Engineer: What is the target, and where does the binder sit?

Analyst: It is a Dyella protein annotated as Pathogenicity locus, possibly just one domain of it. The binder, an antibody Fv, covers a short loop and the neighboring helices.

Engineer: The target sequence is: MEQFSDWERGCLLDVPGIGLAVVSRLEQIGICTLDQLADAEVDDVLLQISTLLGAACWRTSPQARVAVMLAVALARHSAPLASSR

The starting heavy and light chains are: VH: DVQLQESGPSLVKPSQTLSLTCSVTGDSVTSFLWSWIRKFPGNRLEYMGYVFVDELTIYNPSLKSRISITRDTSKNQYYLDLNSVTTEDTATYYCANGSDSYWGQGTLVTVSA VL: DIVLTQSPATLSVTPGNSVSLSCRASQSVNSMLHWYQQKSHESPRLLIKAASFLASGIPSRFSGSGSGTDFTLSINSVETEDFGMYFCQQRDEFPSTFGGGTKLEIK

Structure prediction before any mutation:
């Protein structure tokens, strides 16, 4: 299973509302870089994670939606900086 | 060497809007996120919310629609507006960076008639 | 909201002795727990990040342990500058929340 780099993981976890569980679930659905996350859509990510977990209640959680929304926003903000490297 | 400093009135009357400014040096307010935290008498801390990338804002539900956090990139400042204050909003208000590793010195705001 | 309960509320200690401060969460916060020190008339100072990671510039006599719901801040051989308030903060779920604090005072 591919994982976010230590730097990318640190960026995600510094956002209040993005916890370790959300980061792990992104990796489990195959999102392991901020570049990949920047291309994602919040509703698609929520669907993929809820399908993987078989947990309908997770996809309706306000905390889960906020966490994914913040993660995608972070990634889209960071992608231009990462691509210039 | 990021430094944050709160400024604004120390006394606000009930029903008015509490407005505070955080001035930031050593980093840009356009990067990452910038938060407001308050400490009530009796040492209870409350995370109020933050402004994030792309002008996204995240607010503590306990404050509902009373709170607004904004920023001005030309002045490298961000702001707290808290509407319809009551005496229960009396607290020391802190601004802080996104990792909560740099905090301002805090400013006491008293809400009193 | 996740409730953090710190105990004891006040801890009296003679300098040179070691102490442990407790923070318990109402649900798992994994390792997403920070510890702060706040002295009178000062802003909070980050001591421990993510349960056990010592923040930059913090003396090694401070350490943190725990995961899930039970967390401990340890101070080995308390010094006079260590007296003050200590708060835990969870950042696993929004809104981020703080414990009620432990006052560390001279015995």

Analyst: Numbering runs sequentially along each chain, not by an antibody scheme. Binder residues are marked heavy or light, and each mutant is compared with the template, the best design so far. All structures and outcomes are computed, and only experiments could confirm them.

Engineer: Heavy Thr30, in CDR-H1, grazes target His77. Is binding lower or higher with serine in its place?

Analyst: Neither; it is predicted to be essentially the same. Serine grazes that histidine too, so the lost methyl seems dispensable.

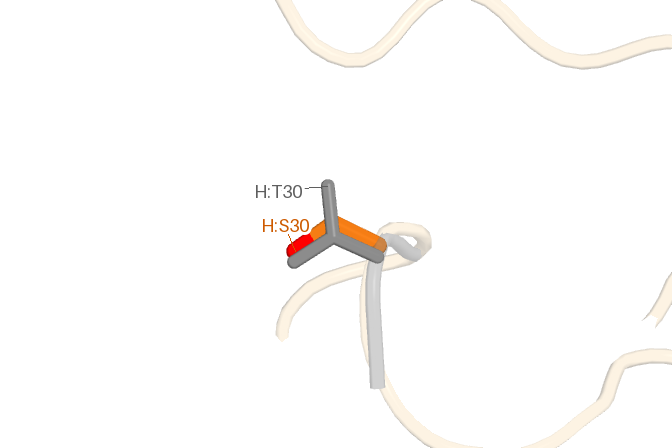
Serine in place of heavy Thr30, with the old side chain gray and the new orange; target residues, blue in close-ups, are too distant to appear. These views use one predicted model apiece and draw its polar contacts as dashes; only those that persist from model to model count as bonds in the text.

Engineer: Heavy Gly98, in CDR-H3, just reaches target Asp14 and Pro16. How does serine in its place change affinity?

Analyst: The prediction leaves it unchanged. Both contacts remain marginal, so the added side chain probably contributes little.

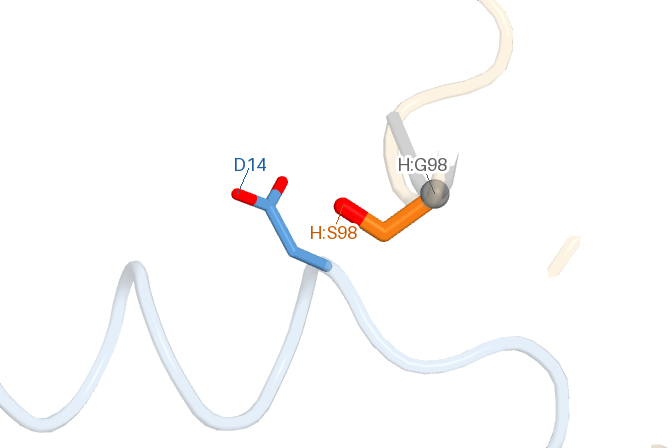
Serine in place of heavy Gly98, beside target Asp14.

Engineer: Light Phe94, in CDR-L3, rests against target Pro16. Would leucine in its place bind any differently?

Analyst: Yes, more strongly by prediction, and this mutant becomes the template. Leucine touches target Pro16 and Gly17, while light Arg91 gains a backbone-to-backbone hydrogen bond with that glycine. A smaller hydrophobic side chain may let the two loops settle together.

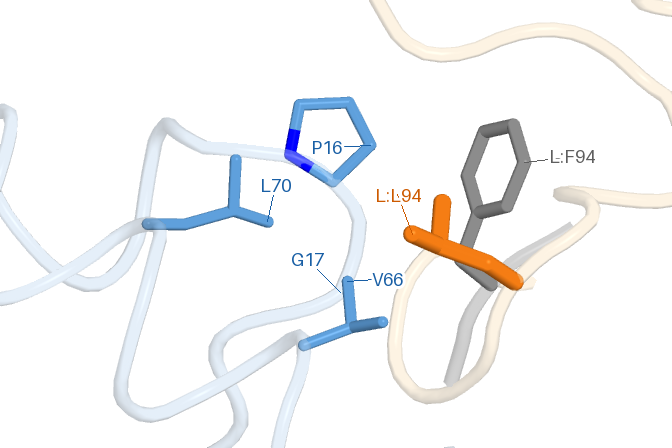
Leucine in place of light Phe94, with target Pro16, Gly17, Val66 and Leu70.

Engineer: Besides that bond, light Arg91 contacts target Pro16 and hydrogen-bonds to the backbone of target Asp14. Imagine threonine in its place. How would affinity compare?

Analyst: Predicted affinity is higher, and the edit is kept. Threonine loses the bond to target Asp14 but retains the other contacts. That alone doesn't explain the gain; perhaps a short, neutral side chain is easier to bury than a long, charged one.

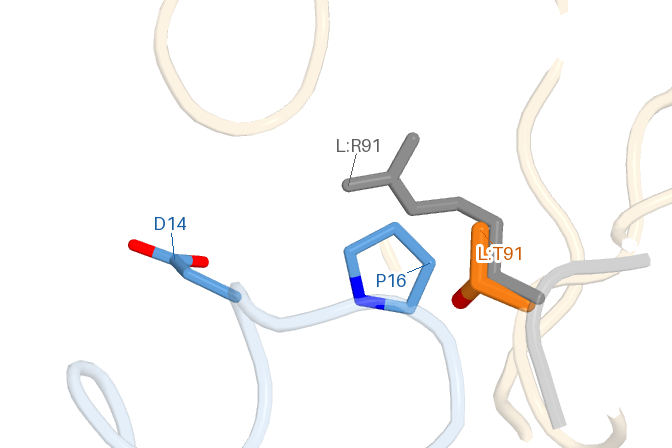
Threonine in place of light Arg91, with target Asp14 and Pro16.

Engineer: Heavy Ile58 touches target Leu70. Light Leu94, against the target loop, now also makes a backbone hydrogen bond to target Gln63. Would valine in place of heavy Ile58, with phenylalanine in place of light Leu94, beat the template?

Analyst: Probably not; it is predicted to fall far short. Valine contacts target Val66 and Leu70, but phenylalanine only skims the loop and loses the hydrogen bond. Contacts gained elsewhere don't compensate. The earlier comparison makes the ring a suspect, though valine may contribute.

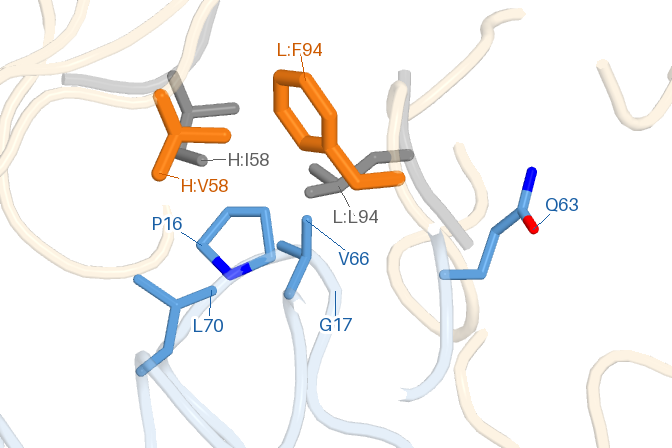
Valine in place of heavy Ile58 and phenylalanine in place of light Leu94, with target Pro16, Gly17, Gln63, Val66 and Leu70.

Engineer: Heavy Asp54, in CDR-H2, has no consistent target contact. What happens to binding with histidine in its place?

Analyst: Computed binding drops sharply. Histidine finds no steady partner either, but heavy Tyr50 loses its hydrogen bond to the backbone of target Pro16, and heavy Leu33 and Phe52 leave target Val15. The aspartate may help hold CDR-H2 in shape.

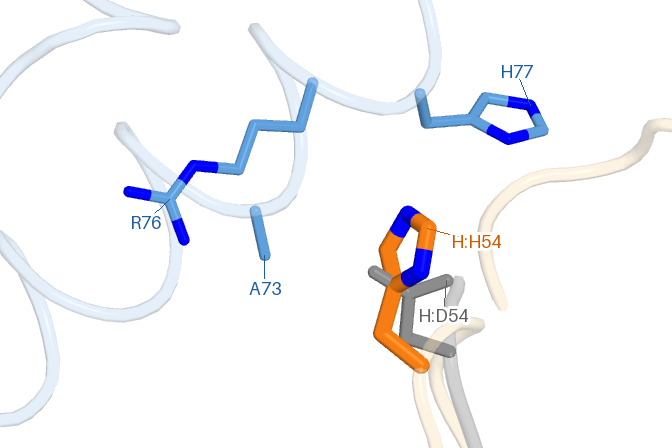
Histidine in place of heavy Asp54, with target Ala73, Arg76 and His77.

Engineer: Heavy Leu33 lies against target Val15 and Pro16, and heavy Ser99 hydrogen-bonds to target Asp14. Is binding lower or higher with glutamate in place of that leucine and valine in place of that serine?

Analyst: Much lower by prediction, and no reliable bound arrangement emerges. Putting charge against a hydrophobic patch and removing a hydrogen-bonding hydroxyl could each be costly, but the effects can't be separated.

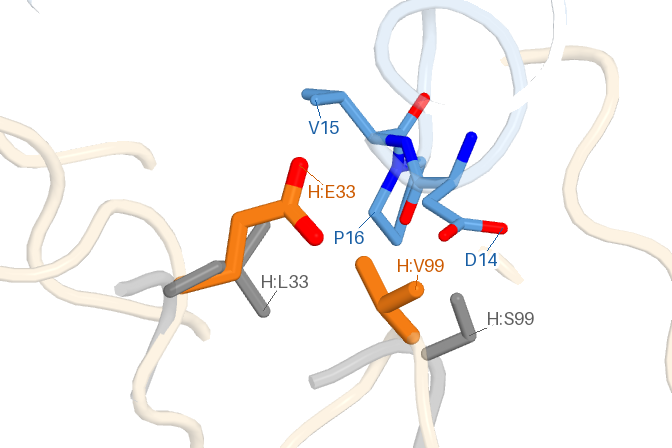
Glutamate in place of heavy Leu33 and valine in place of heavy Ser99, overlaid on the template's pose, with target Asp14, Val15 and Pro16.

Engineer: Light Met32, in CDR-L1, contacts target Leu13. How does leucine in its place change affinity?

Analyst: Modelled affinity stays about level, so methionine remains. Leucine keeps that contact and adds target Gly19; either hydrophobic side chain seems adequate.

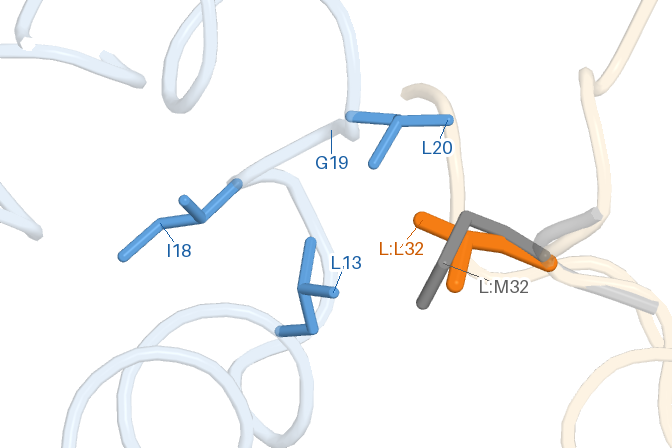
Leucine in place of light Met32, with target Leu13, Ile18, Gly19 and Leu20.

Engineer: Heavy Ser31 has no steady target partner, while light Leu94 engages target Pro16, Gly17 and Gln63. Would tyrosine in place of each bind any differently?

Analyst: Yes, more weakly, the prediction says. Heavy Tyr31 still lacks a partner, and light Tyr94 trades leucine's contacts for target Val66. That fits a ring being too bulky beside the loop, although neither edit is isolated.

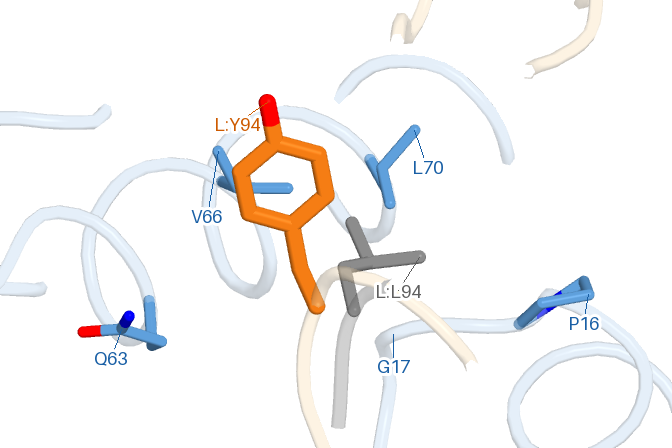
Tyrosine in place of light Leu94, with target Pro16, Gly17, Gln63 and Val66.

Engineer: Imagine phenylalanine in place of heavy Leu33, which touches target Val15 and Pro16, plus leucine in place of light Met32, which touches target Leu13. How would affinity compare?

Analyst: It is expected to be comparable, so the template stands. Both retain those contacts, with phenylalanine adding target Asp14 and leucine target Gly19. Heavy position 33 apparently accepts a larger hydrophobic group without benefiting.

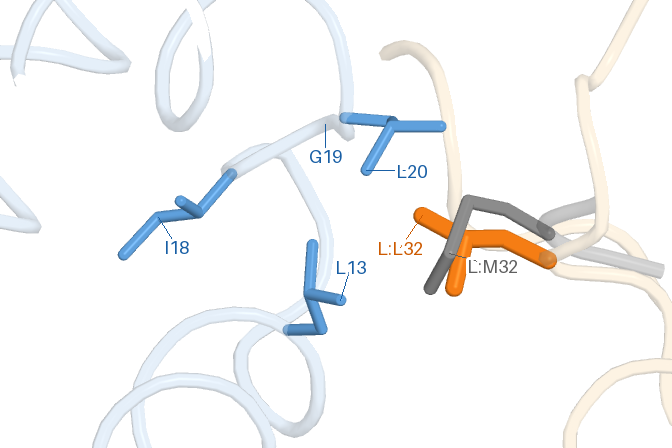
Leucine in place of light Met32, near target Leu13, Ile18, Gly19 and Leu20.

Engineer: Would glutamine in place of light Leu94, the partner of target Pro16, Gly17 and Gln63, beat the template?

Analyst: Probably not; predicted binding is far weaker. Glutamine keeps the glycine and glutamine contacts but exchanges packing against target Pro16 for a hydrogen bond to its backbone. That bond probably can't repay the lost hydrophobic contact and the cost of stripping water from an amide.

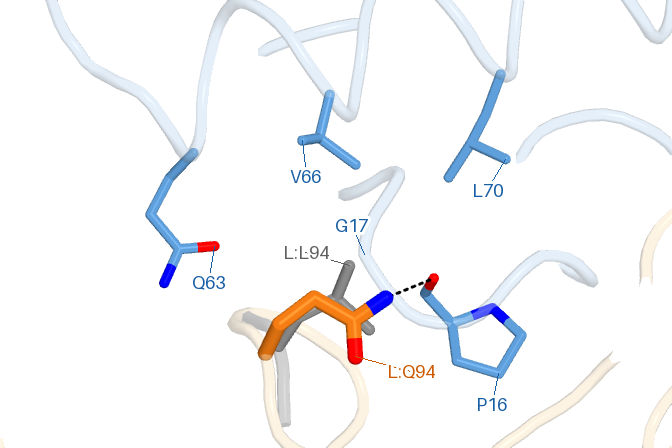
Glutamine in place of light Leu94, with target Pro16, Gly17 and Gln63.

Engineer: What happens with isoleucine in place of that same leucine, plus glutamate in place of heavy Ser99, which hydrogen-bonds to target Asp14?

Analyst: Computed binding stays put, and neither edit is kept. Glutamate touches the aspartate without the hydrogen bond. Isoleucine retains target Gly17 and Gln63 but loses Pro16. Its leucine-like character may suffice, and serine's bond looks nonessential, unless the edits offset each other.

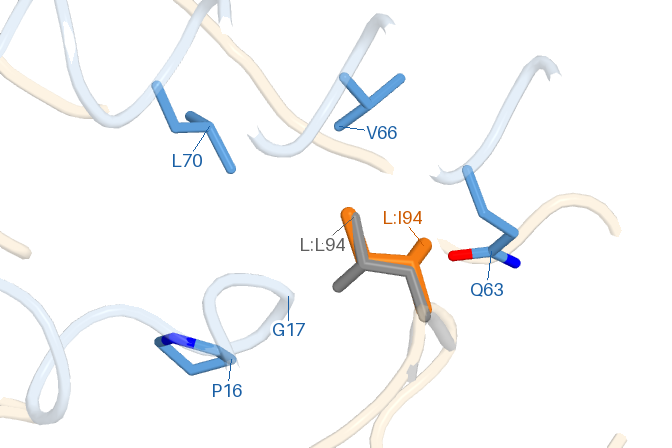
Isoleucine in place of light Leu94, with target Pro16, Gly17 and Gln63.

Engineer: In this template, heavy Thr30 has no persistent target contact. Is binding lower or higher with tyrosine in its place?

Analyst: Neither, by prediction, so threonine stays. Tyrosine reaches target Leu81, a contact perhaps too peripheral to matter.

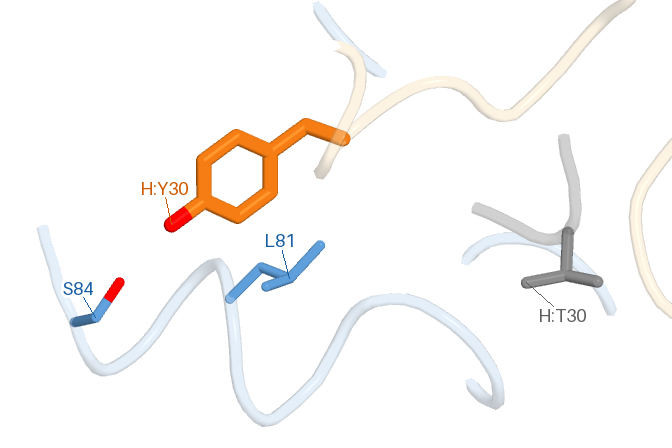
Tyrosine in place of heavy Thr30, with the old binder overlaid on the new pose beside target Leu81 and Ser84.

Engineer: Heavy Leu56 brushes target Ala73, and light Asn30 brushes target Leu20 and Ala21. How does affinity change with isoleucine in place of heavy Leu56 and aspartate in place of light Asn30?

Analyst: It is predicted to rise, and this mutant becomes the template. Isoleucine settles against target Met69, and aspartate against target Leu20. Closer packing on both flanks may explain it, but neither edit can be credited alone.

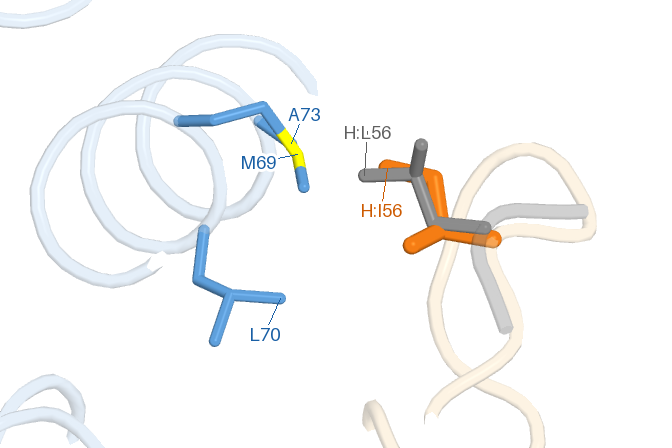
Isoleucine in place of heavy Leu56, with target Met69, Leu70 and Ala73.

Engineer: Light Asp30 now contacts target Leu20, and light Ser96 grazes target Pro16. Would leucine in place of that aspartate, with glycine in place of that serine, bind any differently?

Analyst: Yes, far more weakly in the prediction. Leucine touches target Leu20 and Ala21, but glycine has no steady contact, and heavy Leu33 loses target Val15. Glycine might loosen CDR-L3, or the aspartate might matter; the pair leaves this open.

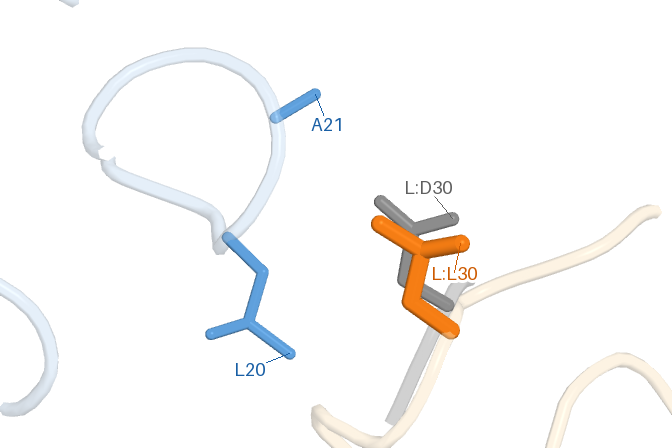
Leucine in place of light Asp30, with target Leu20 and Ala21.

Engineer: Which design comes out best overall?

Analyst: The one with isoleucine in place of heavy Leu56 and, in the light chain, aspartate in place of Asn30, threonine in place of Arg91 and leucine in place of Phe94. It is predicted to bind far better than the start, with a confidently modelled interface.

Its sequences are: VH: DVQLQESGPSLVKPSQTLSLTCSVTGDSVTSFLWSWIRKFPGNRLEYMGYVFVDEITIYNPSLKSRISITRDTSKNQYYLDLNSVTTEDTATYYCANGSDSYWGQGTLVTVSA VL: DIVLTQSPATLSVTPGNSVSLSCRASQSVDSMLHWYQQKSHESPRLLIKAASFLASGIPSRFSGSGSGTDFTLSINSVETEDFGMYFCQQTDELPSTFGGGTKLEIK

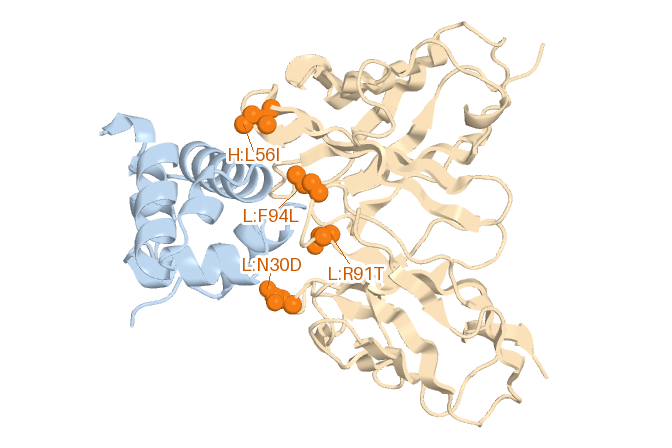
The final complex, with the target pale blue, the binder pale orange and side chains that differ from the start as orange spheres.

Engineer: So what does this target want from a binder?

Analyst: The predictions favor enclosing its Val15, Pro16 and Gly17 with hydrophobic packing and backbone hydrogen bonds. That means an aliphatic side chain at light 94, compact threonine at light 91, a hydrophobic residue at heavy 33, and heavy Tyr50 bonding to the loop. Nonpolar heavy Phe32, Phe52, Val53, Ile56 and Ile58 cover the target helix from Met69 to His77. Light Lys49 forms a salt bridge with target Asp14, light Asp30 meets target Leu20, and methionine or leucine at light 32 covers target Leu13.

They disfavor aromatic rings or glutamine at light 94, and histidine at heavy 54 despite its lack of contacts. Charge at heavy 33 and glycine at light 96 also look risky, though that evidence comes only from paired edits.